Reshaping an antibody against an AraC/XylS-type domain

An arginine on one of the target's helices marks this binding site, meeting both an aspartate and another arginine from the antibody's light chain. The target is an HTH araC/xylS-type domain-containing protein from Bacillales, and the binder is an antibody Fv.

Target sequence: MHYSGAKSLLNYIKNHHHEPLSLTEVAKQFHFSPSYLSSYFSTHNKEGFNEYLNRIRIEEASKLLIQGAASISQISAMVGYSDHSYFCKVFKKVQGMSPSQFKRKHTTVKRWKR

Starting antibody: VH: QVQLKQSDAELVKPGASVKISCKASGYDFTKVFLHWVKQKPEQGLDWIGYIYPKNGSTKYNEKFKDKVTLTADKSSSTASMHLNSLTSEDSAVYFCKRTRNDIYYWGQGTTLTVSS VL: DILMTQSHKFMSTSVGDRVSITCKASQDVDIELAWYQQKPGRSPKVLIYSADRRDTGVPDRFTGSGSGTDFTLTISNVQSEDLTDYFCQQDNYDPETFGVGTKLELK

In silico complex, binder last:
Amino acid sequence: MHYSGAKSLLNYIKNHHHEPLSLTEVAKQFHFSPSYLSSYFSTHNKEGFNEYLNRIRIEEASKLLIQGAASISQISAMVGYSDHSYFCKVFKKVQGMSPSQFKRKHTTVKRWKR
Amino acid sequence: QVQLKQSDAELVKPGASVKISCKASGYDFTKVFLHWVKQKPEQGLDWIGYIYPKNGSTKYNEKFKDKVTLTADKSSSTASMHLNSLTSEDSAVYFCKRTRNDIYYWGQGTTLTVSS
Amino acid sequence: DILMTQSHKFMSTSVGDRVSITCKASQDVDIELAWYQQKPGRSPKVLIYSADRRDTGVPDRFTGSGSGTDFTLTISNVQSEDLTDYFCQQDNYDPETFGVGTKLELK
Repeated sequence: MHYSGAKSLLNYIKNHHHEPLSLTEVAKQFHFSPSYLSSYFSTHNKEGFNEYLNRIRIEEASKLLIQGAASISQISAMVGYSDHSYFCKVFKKVQGMSPSQFKRKHTTVKRWKR
Repeated sequence: QVQLKQSDAELVKPGASVKISCKASGYDFTKVFLHWVKQKPEQGLDWIGYIYPKNGSTKYNEKFKDKVTLTADKSSSTASMHLNSLTSEDSAVYFCKRTRNDIYYWGQGTTLTVSS
Repeated sequence: DILMTQSHKFMSTSVGDRVSITCKASQDVDIELAWYQQKPGRSPKVLIYSADRRDTGVPDRFTGSGSGTDFTLTISNVQSEDLTDYFCQQDNYDPETFGVGTKLELK
């Protein structure tokens, strides 16, 4: 899991973040035990699996908010959250402000063209 | 420069089906959700649903899921709303609208009259 | 579904006055609130988005305020062309929902 295997694992999570993902499912996909994979995230990423997944999802949601093409409820669903209130809580924890405040901050100076 | 041009008013008989179209220009049609809204006199506005033209994904207000089908044609930058089994309750003005940076652009509206 | 309540269906005013139209959401919609003006036979025109931001070309006499559940559209120095319908809309949650409107009339 250290060199090429770790990169494949992280790419899988990044490419599938919009889907229901669990530590158990990812471990099964890569033929790891759940405890081994959990230990990997604790040791190398200094965050748990769910914290990592949330960070990836919120980073993607932030990009979508800046683009301005969808409502906040649509963005939460697009990045893999089934509970809109939970998404807003996680977003605020990761970004330090609500999705609405984040969008407002970044769209006031944003230019976009055809 | 953003424009949403809707099809002309329709007069149809009960039980028929109708297609109302919304042609977009002045922006990338595939990158922005397109919404539909129904307005009846003195009853206000009802959100019907949206389509995301990039991939054809739709979401419907439960009130309309058995009445309405939304489609989008990327090559013509045209969204369409199909209403089936028309009744007098479907008589209304129908709007398409889009959002960009929380700003909504509205089509001019299409008046549907269902009359025997 | 989030209910958007405008407490006054009609409001009377005079040209030059200041009027405030209120909108209350049945649950917290943050700042995802827009105000529209609609003239008879016309499509809605956005005045205010994100609770307090004026759309391009909207006169400074229109101001929006509030967050969460309580929102206000204020029109200072009312003009004769302002005597029409106003409604709020939230889009923080699906389905998007609208206030039934407030008609501003000459006193």

All structures and binding effects described here are computed, not measured. Numbering runs sequentially along each chain, and the baseline is the best design so far.

Problem: How does heavy-chain D102G with light-chain I31L/Y93H compare with the starting antibody?

Solution: The modelled interface improves, and this becomes the baseline. Light-chain L31 adds target Q101 to the old contacts with S100 and R104, while light-chain H93 rests on target H84 as tyrosine did. Heavy-chain position 102 gives up a faint touch on target K103, and light-chain D91 now meets target S71. No single mutation can take the credit.

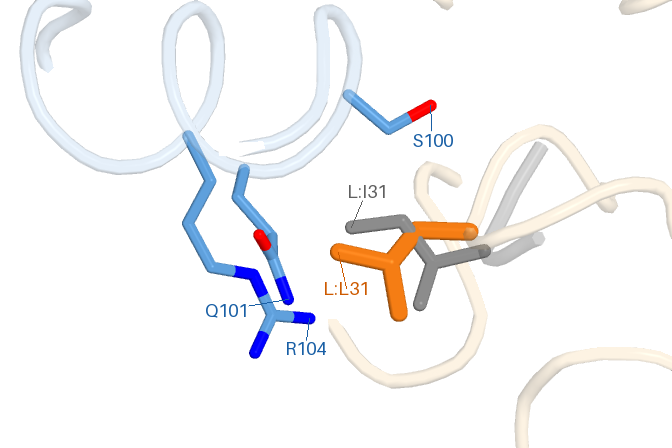
Light-chain I31L, with the old side chain gray, the new one orange, and target S100, Q101 and R104 blue. These views use one predicted model apiece and draw its polar contacts as dashes; the text goes by what most predictions agree on, which may be fewer bonds.

Problem: What does light-chain H93I do?

Solution: It is predicted to be harmless, and the baseline stays. Isoleucine lies against target H84 just as histidine does, suggesting that this contact needs no ring. Heavy-chain N101 also picks up target W112, without evident benefit.

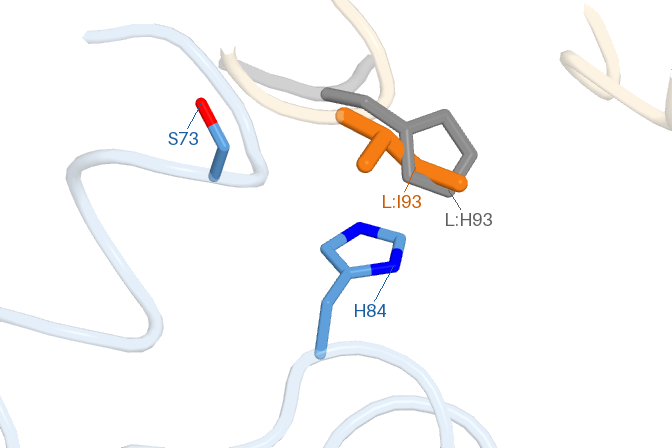
Light-chain H93I beside target S73 and H84.

Problem: What follows from heavy-chain T99Q with light-chain D94T?

Solution: There is a predicted gain, and both carry forward. In CDR-H3, threonine rested on target A69, whereas the longer glutamine hydrogen-bonds to the backbone of target S71. Light-chain T94 preserves aspartate's hydrogen bond to target S73. The new backbone bond is a plausible contributor, though this design does not separate the mutations.

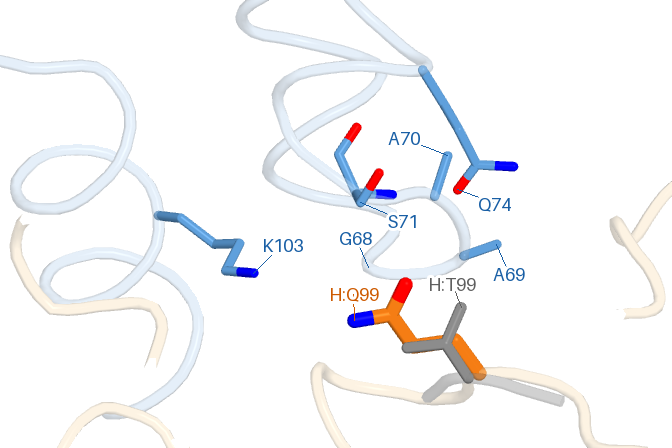
Heavy-chain T99Q beside the target loop from G68 to S71.

Problem: How does heavy-chain F33D fare?

Solution: The modelled interface deteriorates sharply, so phenylalanine stays. Its ring in CDR-H1 covers target A70, Q74 and M78. Aspartate touches and hydrogen-bonds to Q74 alone, apparently a poor exchange for covering a largely nonpolar patch.

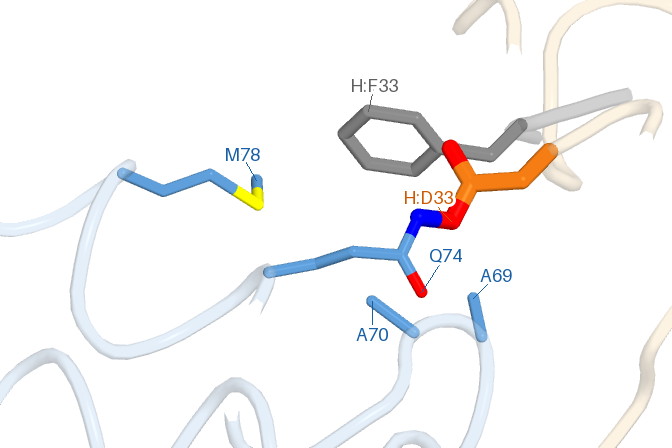
Heavy-chain F33D with target A70, Q74 and M78.

Problem: What is the effect of heavy-chain Y104F?

Solution: It is predicted to be harmful and is dropped. The CDR-H3 tyrosine only grazes target S71, and phenylalanine makes no lasting contact. However, heavy-chain Q99 loses its bond to the S71 backbone, even as heavy-chain N101 settles against target G68. The tyrosine hydroxyl may therefore help position its own loop.

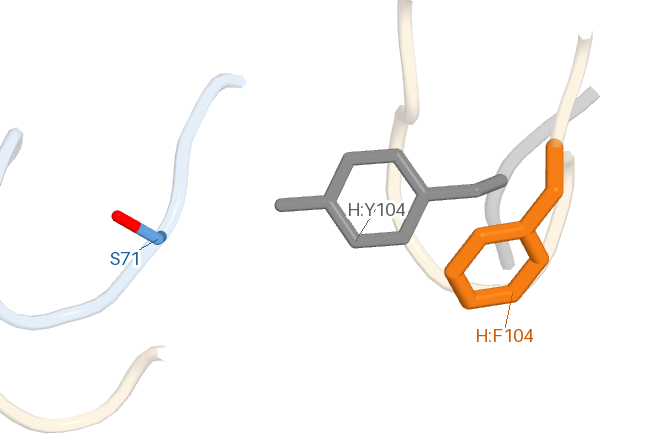
Heavy-chain Y104F near target S71.

Problem: What about heavy-chain Q99F with light-chain E32T?

Solution: A large predicted loss leaves the baseline unchanged. The glutamine bonded to the backbone of target S71, while the glutamate touched target I72, hydrogen-bonded to S100 and formed a salt bridge with K103. Removing these may be costly, but the new complex is too uncertain for its contacts to be read.

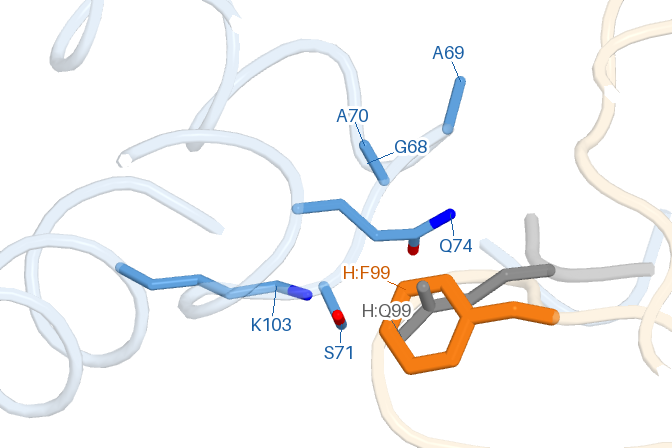
Heavy-chain Q99F with target G68 to S71, Q74 and K103.

Problem: How does light-chain D30L/N92Y compare?

Solution: The pair is predicted to be very harmful and is discarded. Light-chain D30 hydrogen-bonded to target S98, which a leucine side chain cannot do, and the backbone of light-chain N92 bonded to target H84. The mutant cannot be placed reliably on the target, so the cause remains open.

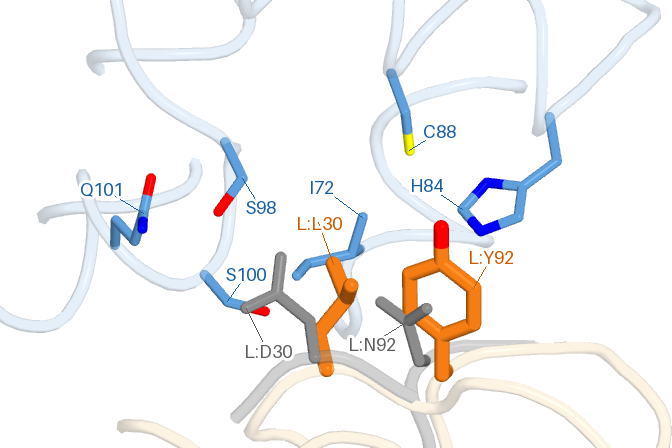
Light-chain D30L/N92Y with target H84, S98 and S100.

Problem: What happens with heavy-chain Q99V?

Solution: The modelled interface deteriorates, and glutamine remains. Valine loses the bond to the backbone of target S71 and finds no stable contact in return. Its branched, nonpolar side chain is probably too short to compensate by packing.

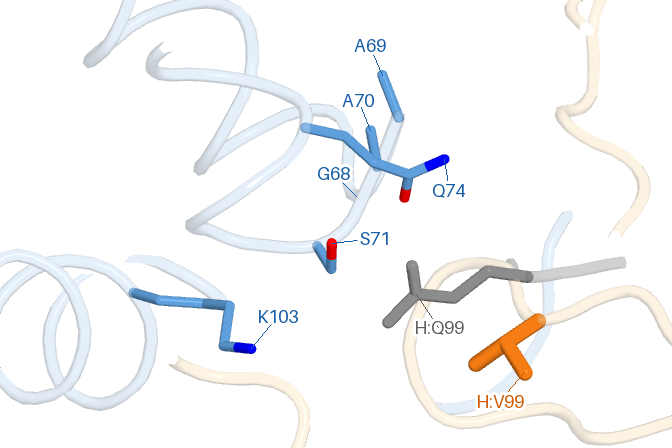
Heavy-chain Q99V beside target G68 to S71.

Problem: What comes of heavy-chain N101R/G102V/Y104F?

Solution: The predicted loss is large, and none is kept. Heavy-chain R101 retains the backbone bond to target G68, adds a bond to the Q67 backbone and leans on G68 and W112. Heavy-chain V102 meets target W112 and K113 but lacks the backbone bond to G68 that glycine makes in this baseline. As with Y104F alone, the heavy-chain Q99 bond to target S71 disappears. The added contacts seem unable to replace those lost.

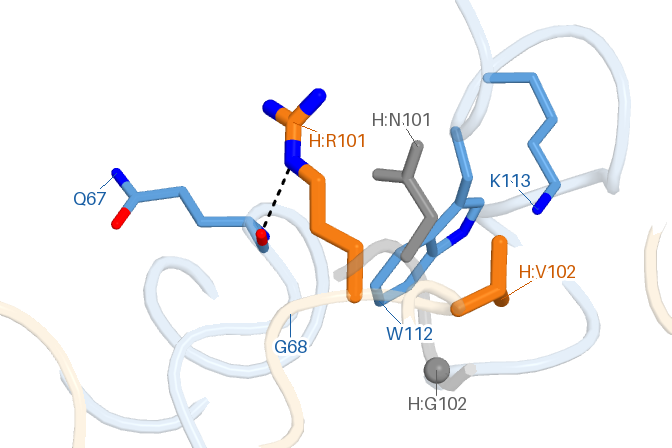
Heavy-chain N101R/G102V with target Q67, G68, W112 and K113.

Problem: How does heavy-chain Q99M fare?

Solution: It is predicted to be helpful and joins the baseline. Methionine trades the hydrogen bond to target S71 for packing along G68, A69, A70 and S71. A long, flexible, nonpolar side chain plausibly suits this loop, whose small residues allow a close approach.

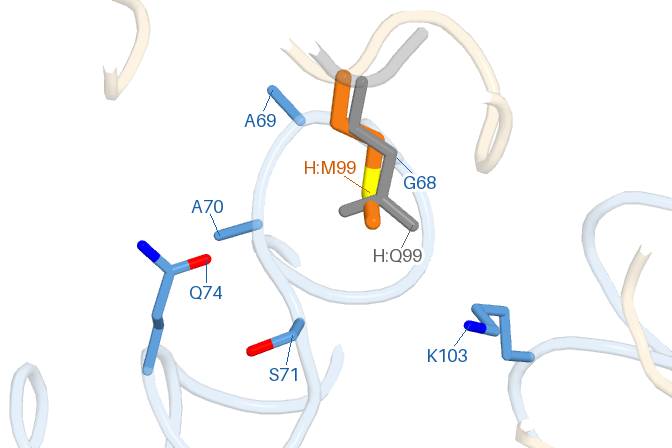
Heavy-chain Q99M beside target G68 to S71.

Problem: What does heavy-chain Y104A with light-chain R53Q do?

Solution: The modelled interface deteriorates greatly, so both are dropped. Light-chain position 53 exchanges a like-charge contact with target R104 for a hydrogen bond to target R111, which looks attractive. Yet alanine loses tyrosine's glancing contact with target S71, the antibody shifts, and heavy-chain M99 leaves target G68, A69 and A70. This fits a supporting role for the tyrosine, although either mutation could contribute.

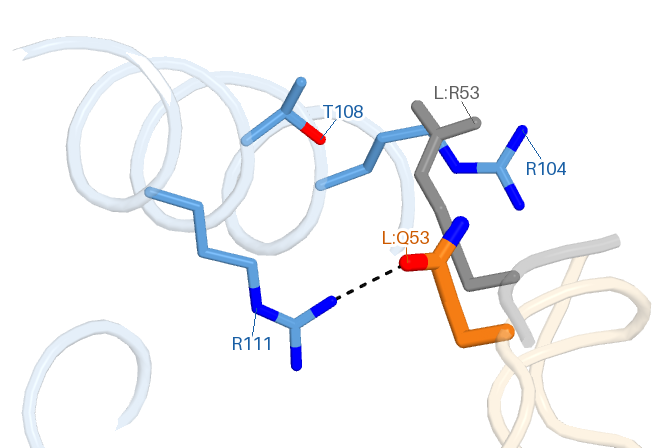
Light-chain R53Q with target R104, T108 and R111.

Problem: What is the effect of heavy-chain M99I?

Solution: It brings a predicted loss, and methionine stays. Isoleucine keeps target A69 and A70 but misses G68 and S71, and light-chain R53 stops packing against target R104. As with valine, branching and shorter reach appear to be drawbacks here.

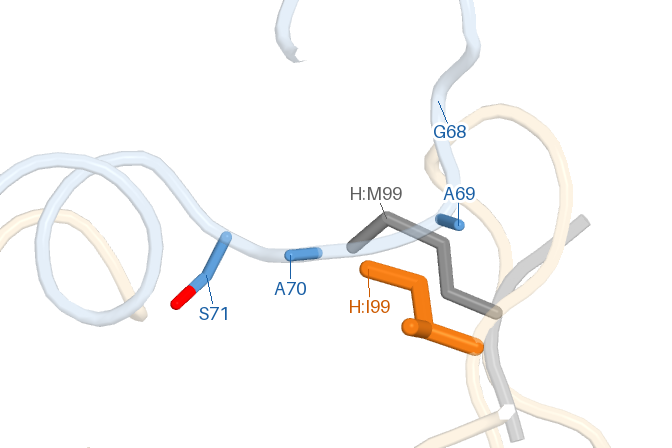
Heavy-chain M99I beside target G68 to S71.

Problem: What about heavy-chain V32W/Y104T with light-chain D52Q?

Solution: The combination is predicted to be very harmful and is set aside. Tryptophan firms up valine's faint contact with target A69, and heavy-chain N101 gains packing on target G68. Against that, light-chain Q52 replaces a salt bridge to target R104 with a hydrogen bond and packing. Heavy-chain T104 makes no stable contact, and heavy-chain M99 again loses target G68 to A70. The blame cannot be divided among the mutations.

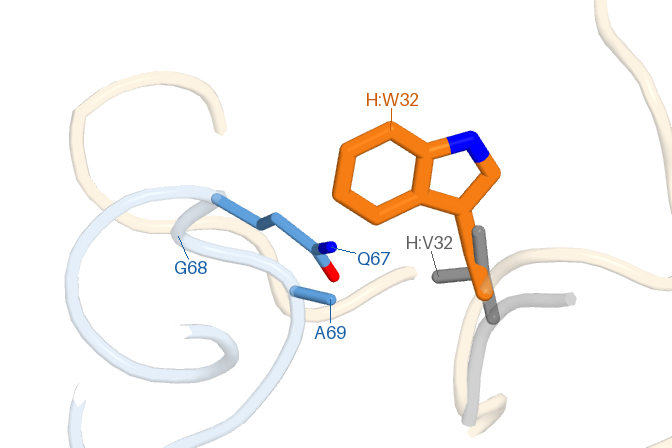
Heavy-chain V32W with target Q67, G68 and A69.

Problem: How does light-chain L31F compare?

Solution: The prediction is essentially unchanged, so leucine remains. Phenylalanine still lies against target R104, while a backbone hydrogen bond replaces packing on target S100. Light-chain S50 gains a hydrogen bond to target R104. There seems to be room for a ring, but no reward.

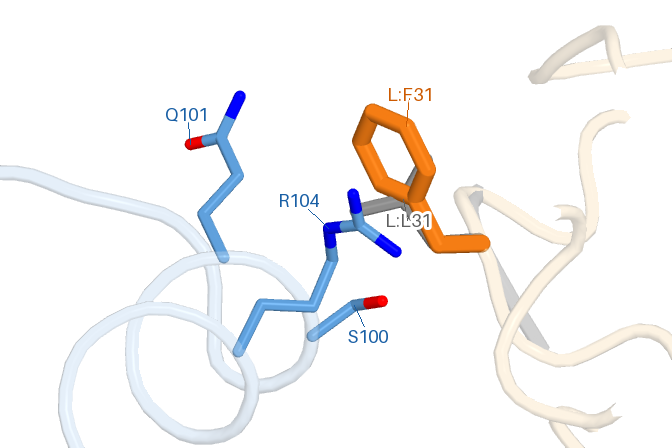
Light-chain L31F with target S100, Q101 and R104.

Problem: What happens with light-chain D52E?

Solution: It is predicted to be harmless, and the baseline stands. Glutamate preserves the CDR-L2 salt bridge to target R104 and adds some packing, suggesting that either acid's length will serve.

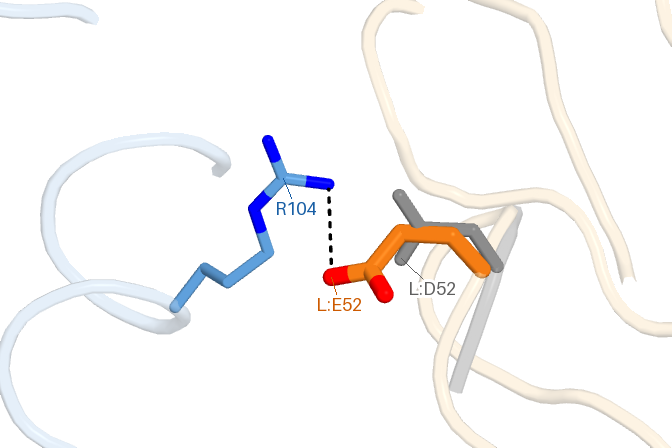
Light-chain D52E beside target R104.

Problem: What follows from heavy-chain N101D with light-chain L31D?

Solution: There is a predicted loss, and neither is adopted. Heavy-chain D101 keeps the backbone bond to target G68. Light-chain D31 gains a salt bridge to target R104 but forfeits leucine's packing on S100 and R104. That arginine already has an acidic partner, so nonpolar cover may be worth more, though the heavy-chain charge could also be responsible.

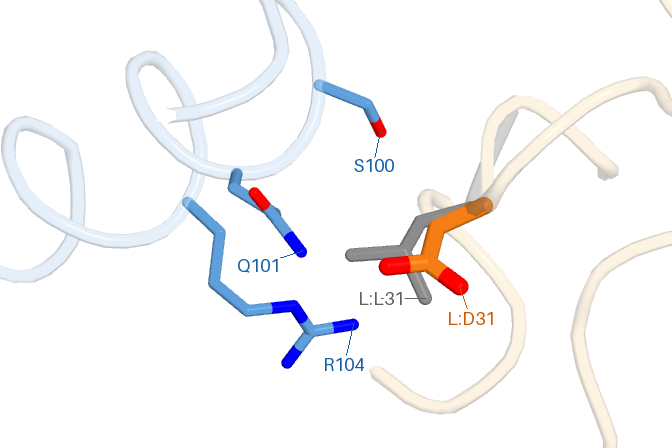
Light-chain L31D with target S100, Q101 and R104.

The best design overall carries heavy-chain T99M/D102G and light-chain I31L/Y93H/D94T. It shows a large predicted gain over the start, with a confidently modelled interface.

Its sequence: VH: QVQLKQSDAELVKPGASVKISCKASGYDFTKVFLHWVKQKPEQGLDWIGYIYPKNGSTKYNEKFKDKVTLTADKSSSTASMHLNSLTSEDSAVYFCKRMRNGIYYWGQGTTLTVSS VL: DILMTQSHKFMSTSVGDRVSITCKASQDVDLELAWYQQKPGRSPKVLIYSADRRDTGVPDRFTGSGSGTDFTLTISNVQSEDLTDYFCQQDNHTPETFGVGTKLELK

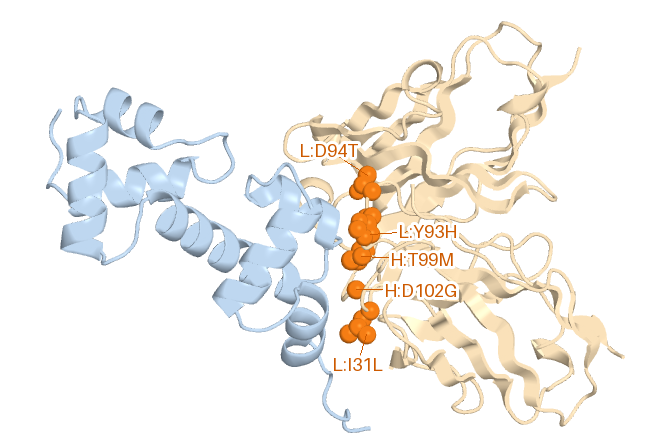
The whole final complex, with the target pale blue, the antibody pale orange and side chains that differ from the start as orange spheres.

On the heavy chain, the predictions favor an aromatic F33 over target A70, Q74 and M78, with heavy-chain H35 and Y50 also meeting Q74. Along the target loop from G68 to S71, they favor a long, unbranched side chain at heavy-chain position 99, preferably methionine. Heavy-chain N101 and G102 supply backbone bonds to that loop, and heavy-chain Y104 appears to support the arrangement.

On the light chain, the favored pattern is a nonpolar residue at 31 and an acid at 52, both against target R104, while position 93 tolerates histidine or isoleucine. Light-chain D30 and E32 seem worth keeping for their polar contacts, although neither is changed alone. The predictions argue against aspartate at heavy-chain 33, valine or isoleucine at heavy-chain 99, and replacing heavy-chain Y104 merely because it makes so little direct contact.